# Designing a minibinder against DNA protection during starvation protein 1

A valine in a long, mostly polar loop offers a hydrophobic foothold on this target, DNA protection during starvation protein 1 from Blastopirellula. The site spans that loop and the helices beside it.

Target sequence: MTDHGAVKELGKLLADFAVFYQKLRGYHWNVVGKDFFPLHAKFEELYVAAAESIDEIAERIRGLGGNPPCTLAEFLKLTTLVEDNSQASAEAMVANLHADMGKLNDHVKKVHTHAEEIGDTGTVIILEDFIVSLEKERWMLSSYLQT

Starting binder, 94 residues: DVSEEEVDAMVEEIEALDLKGQYEKAKEIMKKAYENEDETEYALFVLVRFYEKLGGNANDANSILKNVEKGRYSKDDLEAILFLIKKKIEKKEQ

The two are predicted to dock like this:
Amino acid sequence: MTDHGAVKELGKLLADFAVFYQKLRGYHWNVVGKDFFPLHAKFEELYVAAAESIDEIAERIRGLGGNPPCTLAEFLKLTTLVEDNSQASAEAMVANLHADMGKLNDHVKKVHTHAEEIGDTGTVIILEDFIVSLEKERWMLSSYLQT
Amino acid sequence: DVSEEEVDAMVEEIEALDLKGQYEKAKEIMKKAYENEDETEYALFVLVRFYEKLGGNANDANSILKNVEKGRYSKDDLEAILFLIKKKIEKKEQ
């Protein structure tokens, strides 16, 4: 029986995406101010994409013969992100998401490096798509923050 | 590890400058933390405390401070707090 290291690292990454997903939903519900309409829509776009990423990671774990973490308690135990109660201003919400996407991208890159080292090509392909998407979204958020 | 006395002293040093100097000093603190990861936690405490002294929104400060208190911070949090500082200074200059 092969103990596949990518399964464990993907589980940790899944937890980060799950917490990020819920943070986006909270921001979508609670954002107020002059930028409400575009941010309300943008946060929804982002959490829909995060839900797709969560599903893809969980199913990759299953495809490798593992069992994904699947309870909120497991996600909170494994995550490297911090929950937010959505009391911050719209600008701080965007700044925090930009920071979280940087942390997510760094985490994806660490798992990507490990997957390459062990020859897990299917995981590598998935994670490269995530890197491109996260870097694109970070650029969009940084454009909001700078003007 | 991070000395509250050192944080308070640096915040007082920043506050002694004019608004342009305050922003430039905040950027310098962030740059030193980029050059030395051991400085990141100290820089975050300084910049969050300075943001609060500027009259920054307490909830905004707390949203970043929670990352530091949980040990789940990075250089990305420095960019977040520096942006908030920049916006606050720009508003004061109007």
């Amino acid at each position: 029986m092969t103990d596949h290291g990518a399964v464990k690292e993907l589980g940790k990454l899944l937890a980060d995406f799950a917490v990020f997903y819920q943070k986006l939903r909270g921001y979508h519900w609670n954002v107020v101010g002059k930028d409400f309409f575009p941010l309300h829509a943008k946060f929804e776009e982002l959490y829909v994409a995060a839900a797709e990423s969560i599903d893809e990671i969980a199913e990759r774990i299953r495809g490798l013969g593992g069992n994904p973490p699947c309870t909120l308690a497991e996600f909170l135990k494994l995550t490297t992100l911090v929950e937010d109660n959505s009391q911050a201003s719209a600008e701080a919400m965007v700044a925090n998401l930009h920071a979280d996407m940087g942390k997510l991208n760094d985490h994806v890159k660490k798992v990507h490096t490990h997957a390459e080292e062990i020859g897990d090509t299917g995981t590598v392909i998935i994670l490269e798509d995530f890197i491109v998407s996260l870097e694109k979204e970070r650029w969009m958020l940084s454009s909001y923050l700078q003007t | 590890d991070v000395s509250e006395e050192e944080v308070d002293a640096m915040v007082e040093e920043i506050e002694a400058l004019d608004l342009k100097g305050q922003y430039e000093k905040a950027k310098e603190i962030m740059k030193k933390a980029y050059e030395n990861e051991d400085e990141t936690e100290y820089a975050l405490f300084v910049l969050v405390r300075f943001y609060e002294k500027l009259g920054g929104n307490a909830n905004d400060a707390n949203s970043i401070l929670k990352n530091v208190e949980k040990g789940r911070y990075s250089k990305d949090d420095l960019e977040a707090i520096l942006f908030l500082i920049k916006k606050k200074i720009e508003k004061k200059e109007q």

The binder lays helix 4 and the loop after it along the target's T79–S89 loop, while helix 5 faces the target's helices. Nothing here is measured in a lab: the structures and every outcome come from computer prediction. All mutations are in the binder, and each variant is built on and compared with the running best.

## 1. What do N59->Y, N67->W and R72->H do?

Computed binding goes down sharply. In helix 4, N59 hydrogen-bonds to the backbone of target Q87 and N67 rests on target V82. In the following loop, R72 reaches the backbone of target T79 and L81. Three rings may fit poorly here, but the variant has no reliable placement to show which matters.

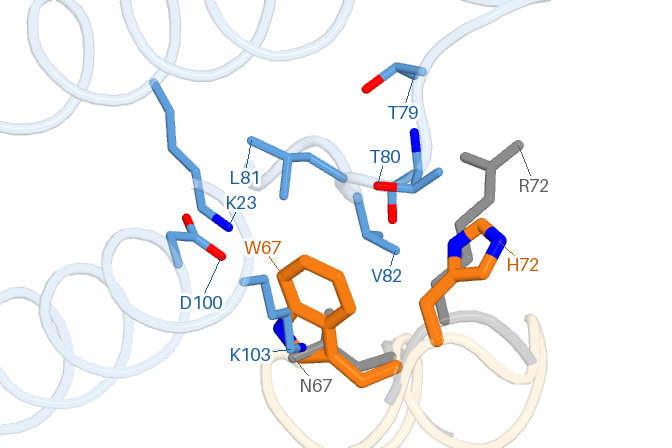
R72->H and N67->W near target T79, L81 and V82, with old side chains gray, new ones orange and target residues blue. These views use one predicted model apiece and draw its polar contacts as dashes; only those that persist from model to model count as bonds in the text.

## 2. How does R72->K with D76->N fare?

This variant is a better predicted binder and becomes the running best. Lysine keeps the hydrogen bond to target T79 and the packing on T80 and V82, giving up the bond to L81. In helix 5, D76 pairs with target R138 but sits near the acidic target D106. Neutral asparagine hydrogen-bonds to both. Relief of that repulsion is a plausible cause, though neither mutation is tested alone.

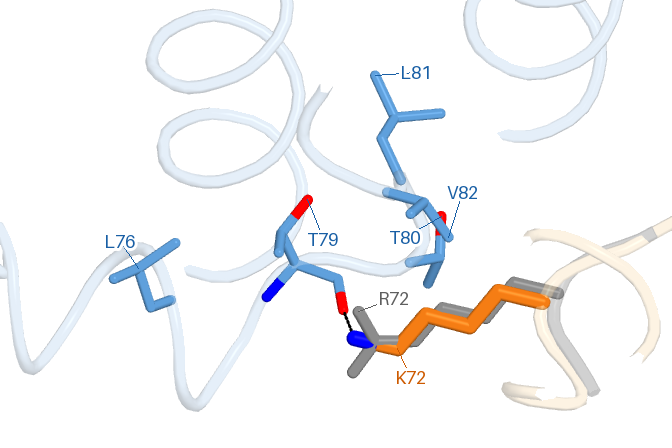
R72->K beside target T79, T80, L81 and V82.

## 3. What follows from K66->M and D77->S?

The pair is expected to hurt badly, and the binder's position becomes uncertain. K66 in helix 4 forms a salt bridge with target D84, and D77 in helix 5 forms one with target K103. Neither replacement carries the charge to maintain its pairing.

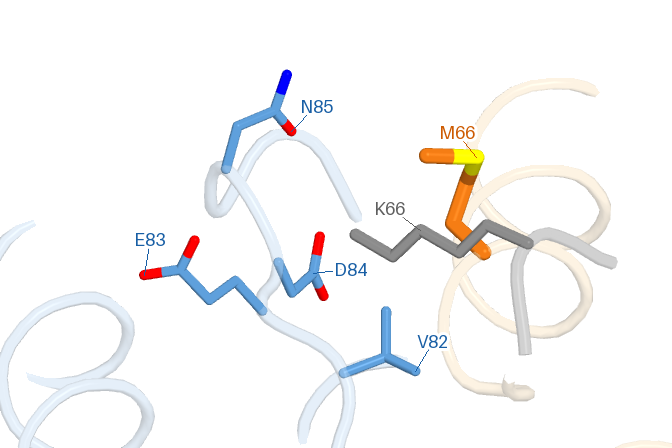
K66->M beside target V82, E83 and D84.

## 4. What about K66->E, F83->L and E90->K?

The variant is predicted to bind far worse, with no dependable arrangement on the target. Glutamate brings like charge toward target D84, and leucine shrinks the helix 5 side chain lying on target L145 and T147. E90, further along, has no lasting contact to lose. The three effects cannot be separated.

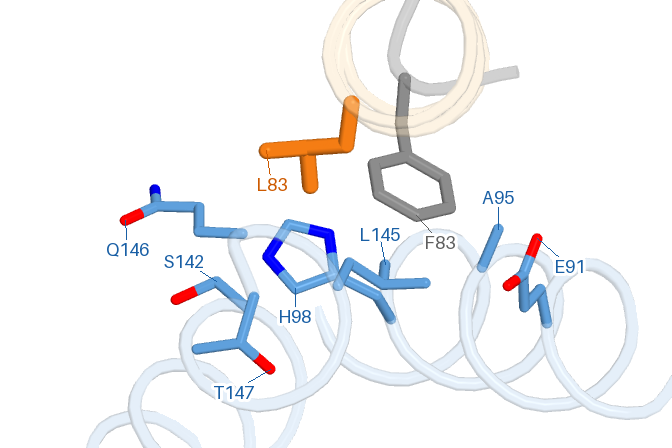
F83->L near target H98, L145 and T147.

## 5. How do D60->Y, N67->Q and E79->Y compare?

Computed binding falls steeply, and no trustworthy complex emerges. D60 in helix 4 hydrogen-bonds to both the backbone and side chain of target S89, a close fit that tyrosine probably cannot copy. The variant also lengthens the side chain on target V82 and removes helix 5's salt bridge from E79 to target R138.

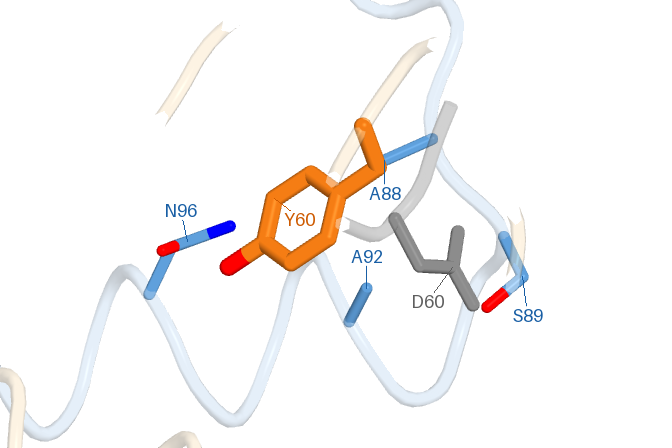
D60->Y laid onto the earlier design's pose, near target A88, S89 and A92.

## 6. What happens with Y73->F, E79->M and A80->E?

This is a much poorer predicted binder, which the model cannot place with confidence. Y73, in the loop, only grazes target K103. In helix 5, methionine gives up the charge pairing with target R138, and glutamate puts a longer, charged group where A80 sits against target A95, plausibly crowding it.

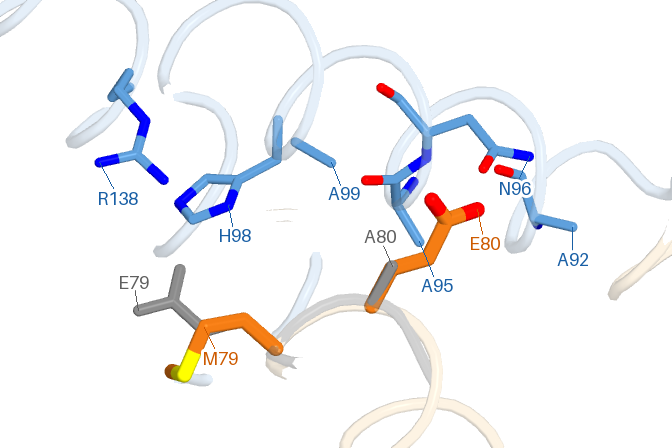
E79->M and A80->E laid onto the earlier design's pose, near target A95, H98 and R138.

## 7. What do D60->L, S74->Q and F83->N bring?

They are expected to hurt greatly, leaving the binding geometry unresolved. Leucine's side chain cannot hydrogen-bond to target S89, and asparagine offers a polar group to the hydrophobic target L145. Either seems a likelier cause than the change at S74, a loop residue that merely brushes target K103.

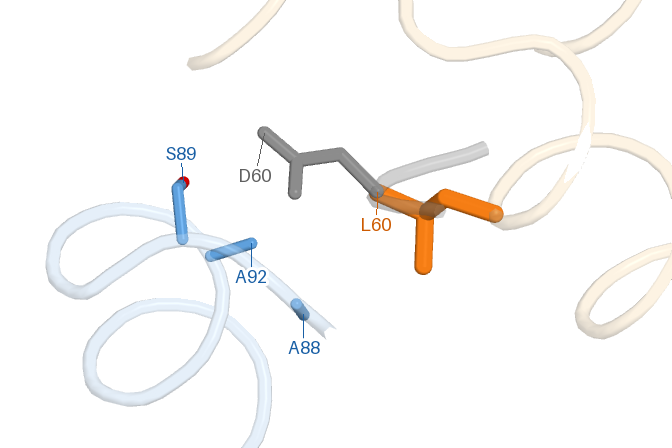
D60->L laid onto the earlier design's pose, beside target S89 and A92.

## 8. How do S63->I, I64->Y and F83->L fare?

Computed binding goes up, and this becomes the running best. In helix 4, isoleucine trades serine's hydrogen bond to target N96 for packing on target D84, A88 and N96, while Y64 stays marginal. L83 lies on target H98 and L145, and binder N59 gains contact with target S86. Fuller packing may explain the gain, but the mutations share the credit. F83->L also appears in variant 4, so it is tolerable in at least this company.

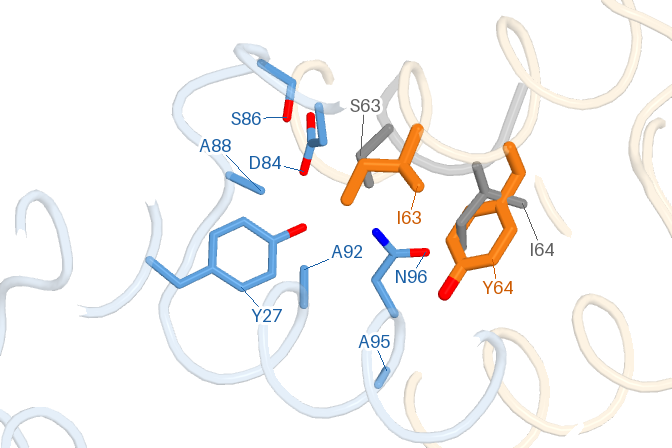
S63->I and I64->Y near target D84, A88, A95 and N96.

## 9. What is the effect of N59->Q and K87->R?

Predicted binding is about the same, and the running best stays. Glutamine loses the hydrogen bonds to the target's S86–Q87 backbone. In helix 5, arginine keeps lysine's salt bridge to target E91 and reaches the backbone of target L145, though it approaches the like-charged target K34. Gains and losses may cancel.

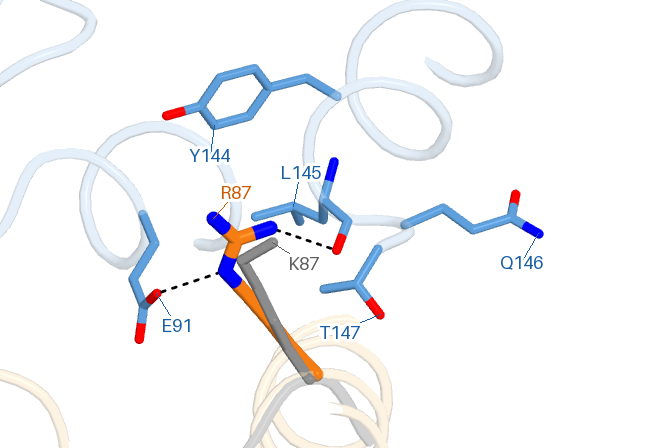
K87->R near target E91, L145 and T147.

## 10. What comes of I63->H and K75->G?

The variant is predicted to bind much worse. Histidine retains the contact with target N96 but loses D84 and A88, supporting the idea that isoleucine fills this spot well. K75 hardly reaches target D106, but glycine could loosen helix 5.

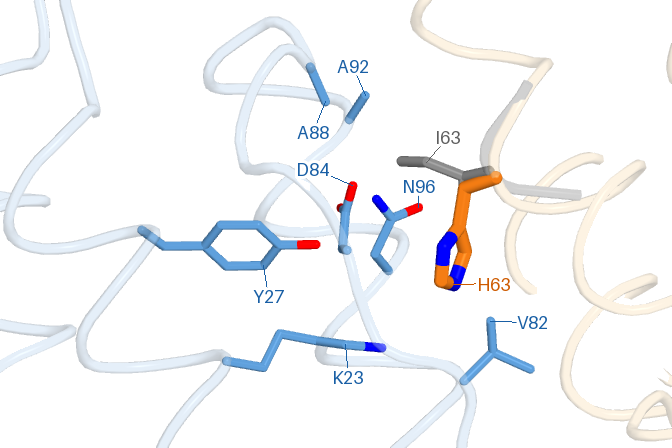
I63->H near target D84, A88 and N96.

## 11. What do Y51->F, K66->E and E93->L change?

Computed binding holds about level, and the mutations are not kept. Positions 51 (helix 3) and 93 (helix 5) make no steady contact. K66, by now without its salt bridge, packs on target V82 and bonds to the backbone of target E83. Glutamate gives up most of this, so lysine appears dispensable in this background.

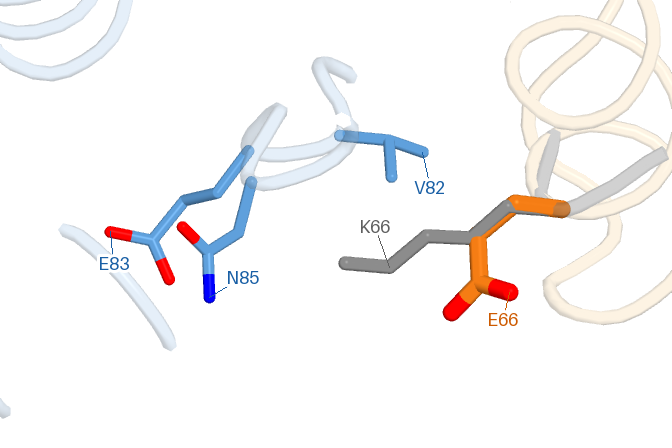
K66->E beside target V82 and E83.

## 12. How do K75->R, D77->I and K87->N compare?

Together they are expected to hurt severely. Position 75 loses only a glancing contact, but two salt bridges from helix 5 disappear: D77 to target K103, and K87 to target E91. The uncharged replacements scarcely reach the target, which suggests these pairings help seat the helix.

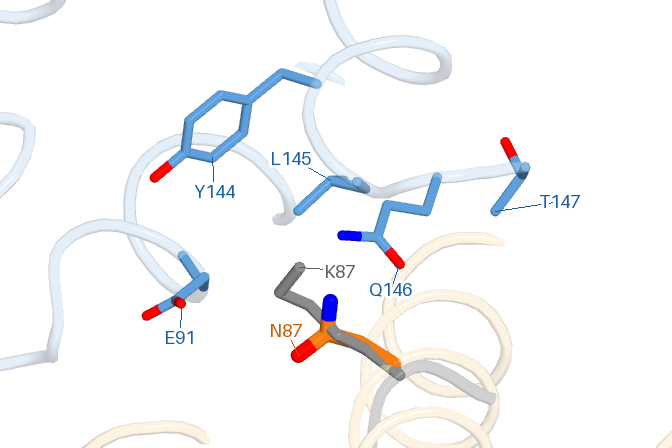
K87->N near target E91, L145 and Q146.

## 13. What about N59->S with Y64->V?

This is a poorer predicted binder. Serine seems too short to reach the target's S86–Q87 backbone, and valine loses tyrosine's faint contact with target A95 and N96. Variant 9 drops the same hydrogen bonds without net cost, so their loss may not be the whole explanation.

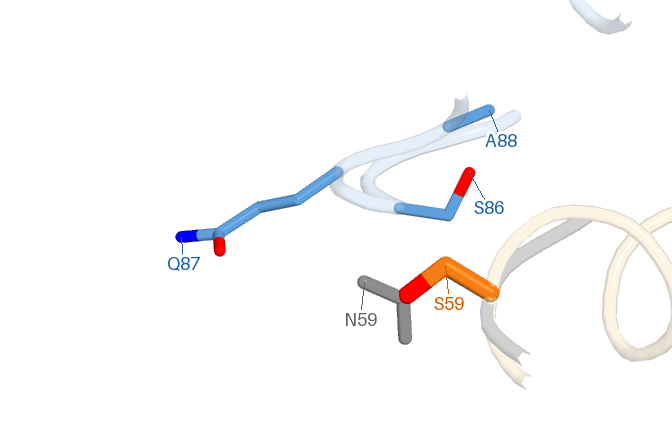
N59->S beside target S86, Q87 and A88.

## 14. What follows from Y64->Q and E90->K?

Computed binding drops a long way. Glutamine makes no lasting contact, lysine forfeits the hydrogen bond that E90 now makes to target T147, and binder N59 leaves target S86. These modest changes do not fully explain so large a fall.

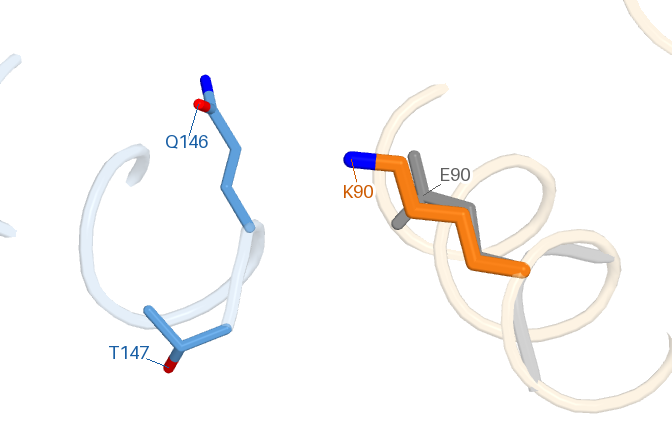
E90->K near target Q146 and T147.

## 15. How do Y64->F, K66->L and E79->W fare?

The variant is predicted to bind worse. Phenylalanine remains peripheral, and leucine keeps the packing on target V82 without the bond to E83. Tryptophan lies on target H98 and R138 but loses the salt bridge to the latter. Since variant 11 tolerates losing K66, position 64 or 79 is the likelier cause.

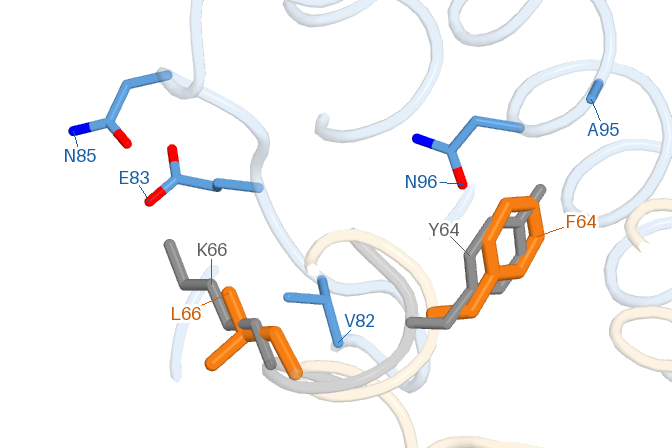
K66->L and Y64->F near target V82, E83, A95 and N96.

## 16. What happens with Y64->W, K72->E and A80->M?

Computed binding goes down heavily. Tryptophan adds contacts with target A92 and N96, and methionine spreads onto target A99. Glutamate, however, keeps only target V82, losing the links to T79, T80 and K103. Its negative charge is ill suited to backbone carbonyls, and the added bulk may also shift the binder.

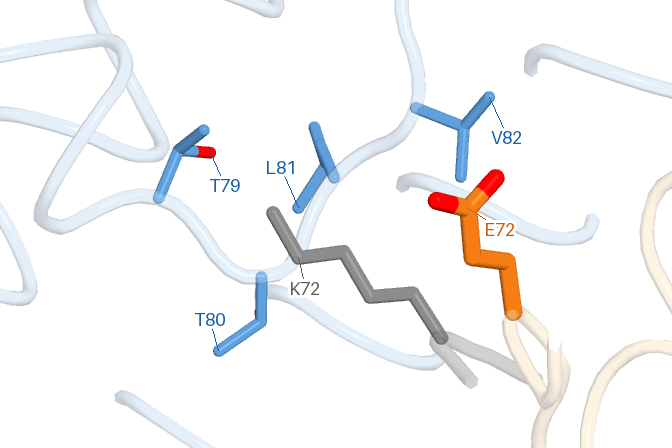
K72->E beside target T79, T80 and V82.

## 17. What do D77->F and L83->N do?

They give a far poorer predicted binder with no convincing docked position. Phenylalanine cannot pair with target K103, and asparagine is a poor match for the surface of target H98 and L145. Both echo earlier losses, in variants 3, 7 and 12.

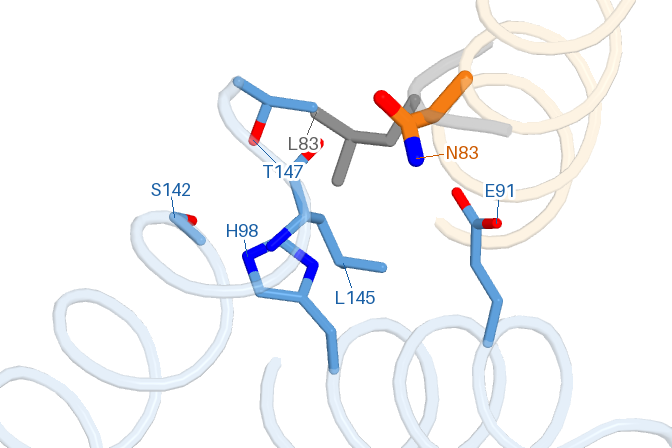
L83->N near target H98 and L145.

## 18. What is the effect of T40->I, K91->E and E93->L?

Predicted binding is essentially unchanged, and the running best stays. None of the original residues, in helices 3 and 5, steadily touches the target. The binder's new E91 comes near the target's E91, and binder N59 loses target S86, with no evident net cost.

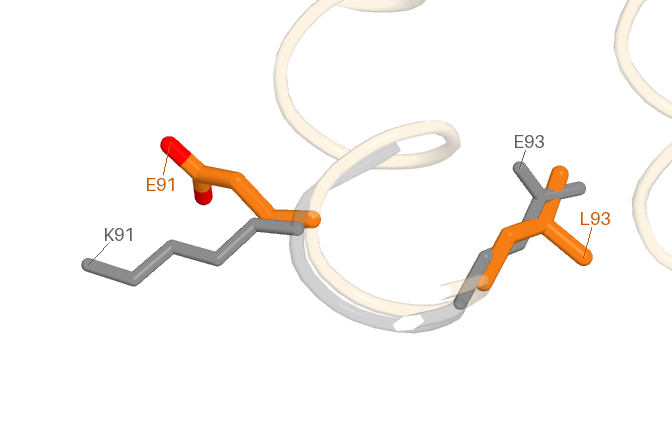
K91->E and E93->L, with no target residue close enough to be drawn.

## The overall best

Variant 8 carries R72->K, D76->N, S63->I, I64->Y and F83->L. It is predicted to bind far better than the start, with a confidently modelled interface.

Final sequence: DVSEEEVDAMVEEIEALDLKGQYEKAKEIMKKAYENEDETEYALFVLVRFYEKLGGNANDANIYLKNVEKGKYSKNDLEAILLLIKKKIEKKEQ

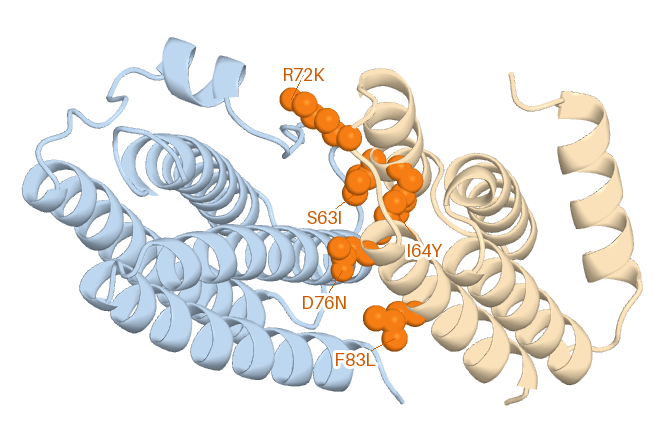
The final complex, target pale blue and binder pale orange, with side chains that differ from the start as orange spheres.

## What this target wants from a binder

Every variant combines mutations, so preferences at single positions are inferences.

Along the target's loop, the predictions favor aspartate at binder position 60 for target S89, isoleucine at 63 against target A88 and N96, and a positive side chain at 72 for the backbone of target T79. Amides suit 59, and the small N67 rests on target V82. Y64 makes little contact, yet every variant replacing it is a poorer predicted binder.

Along helix 5, they favor neutral asparagine at 76 beside target D106, alanine at 80 against target A95, and leucine at 83 on target H98 and L145. Complementary charges complete the face: D77 for target K103, E79 for target R138, and lysine or arginine at 87 for target E91. E90 adds a hydrogen bond to target T147.

The predictions argue against removing those salt bridges, enlarging 60 or 80, placing an acid at 72, or making 83 polar. Positions 40, 51, 91 and 93 tolerate the changes tried, with no predicted gain.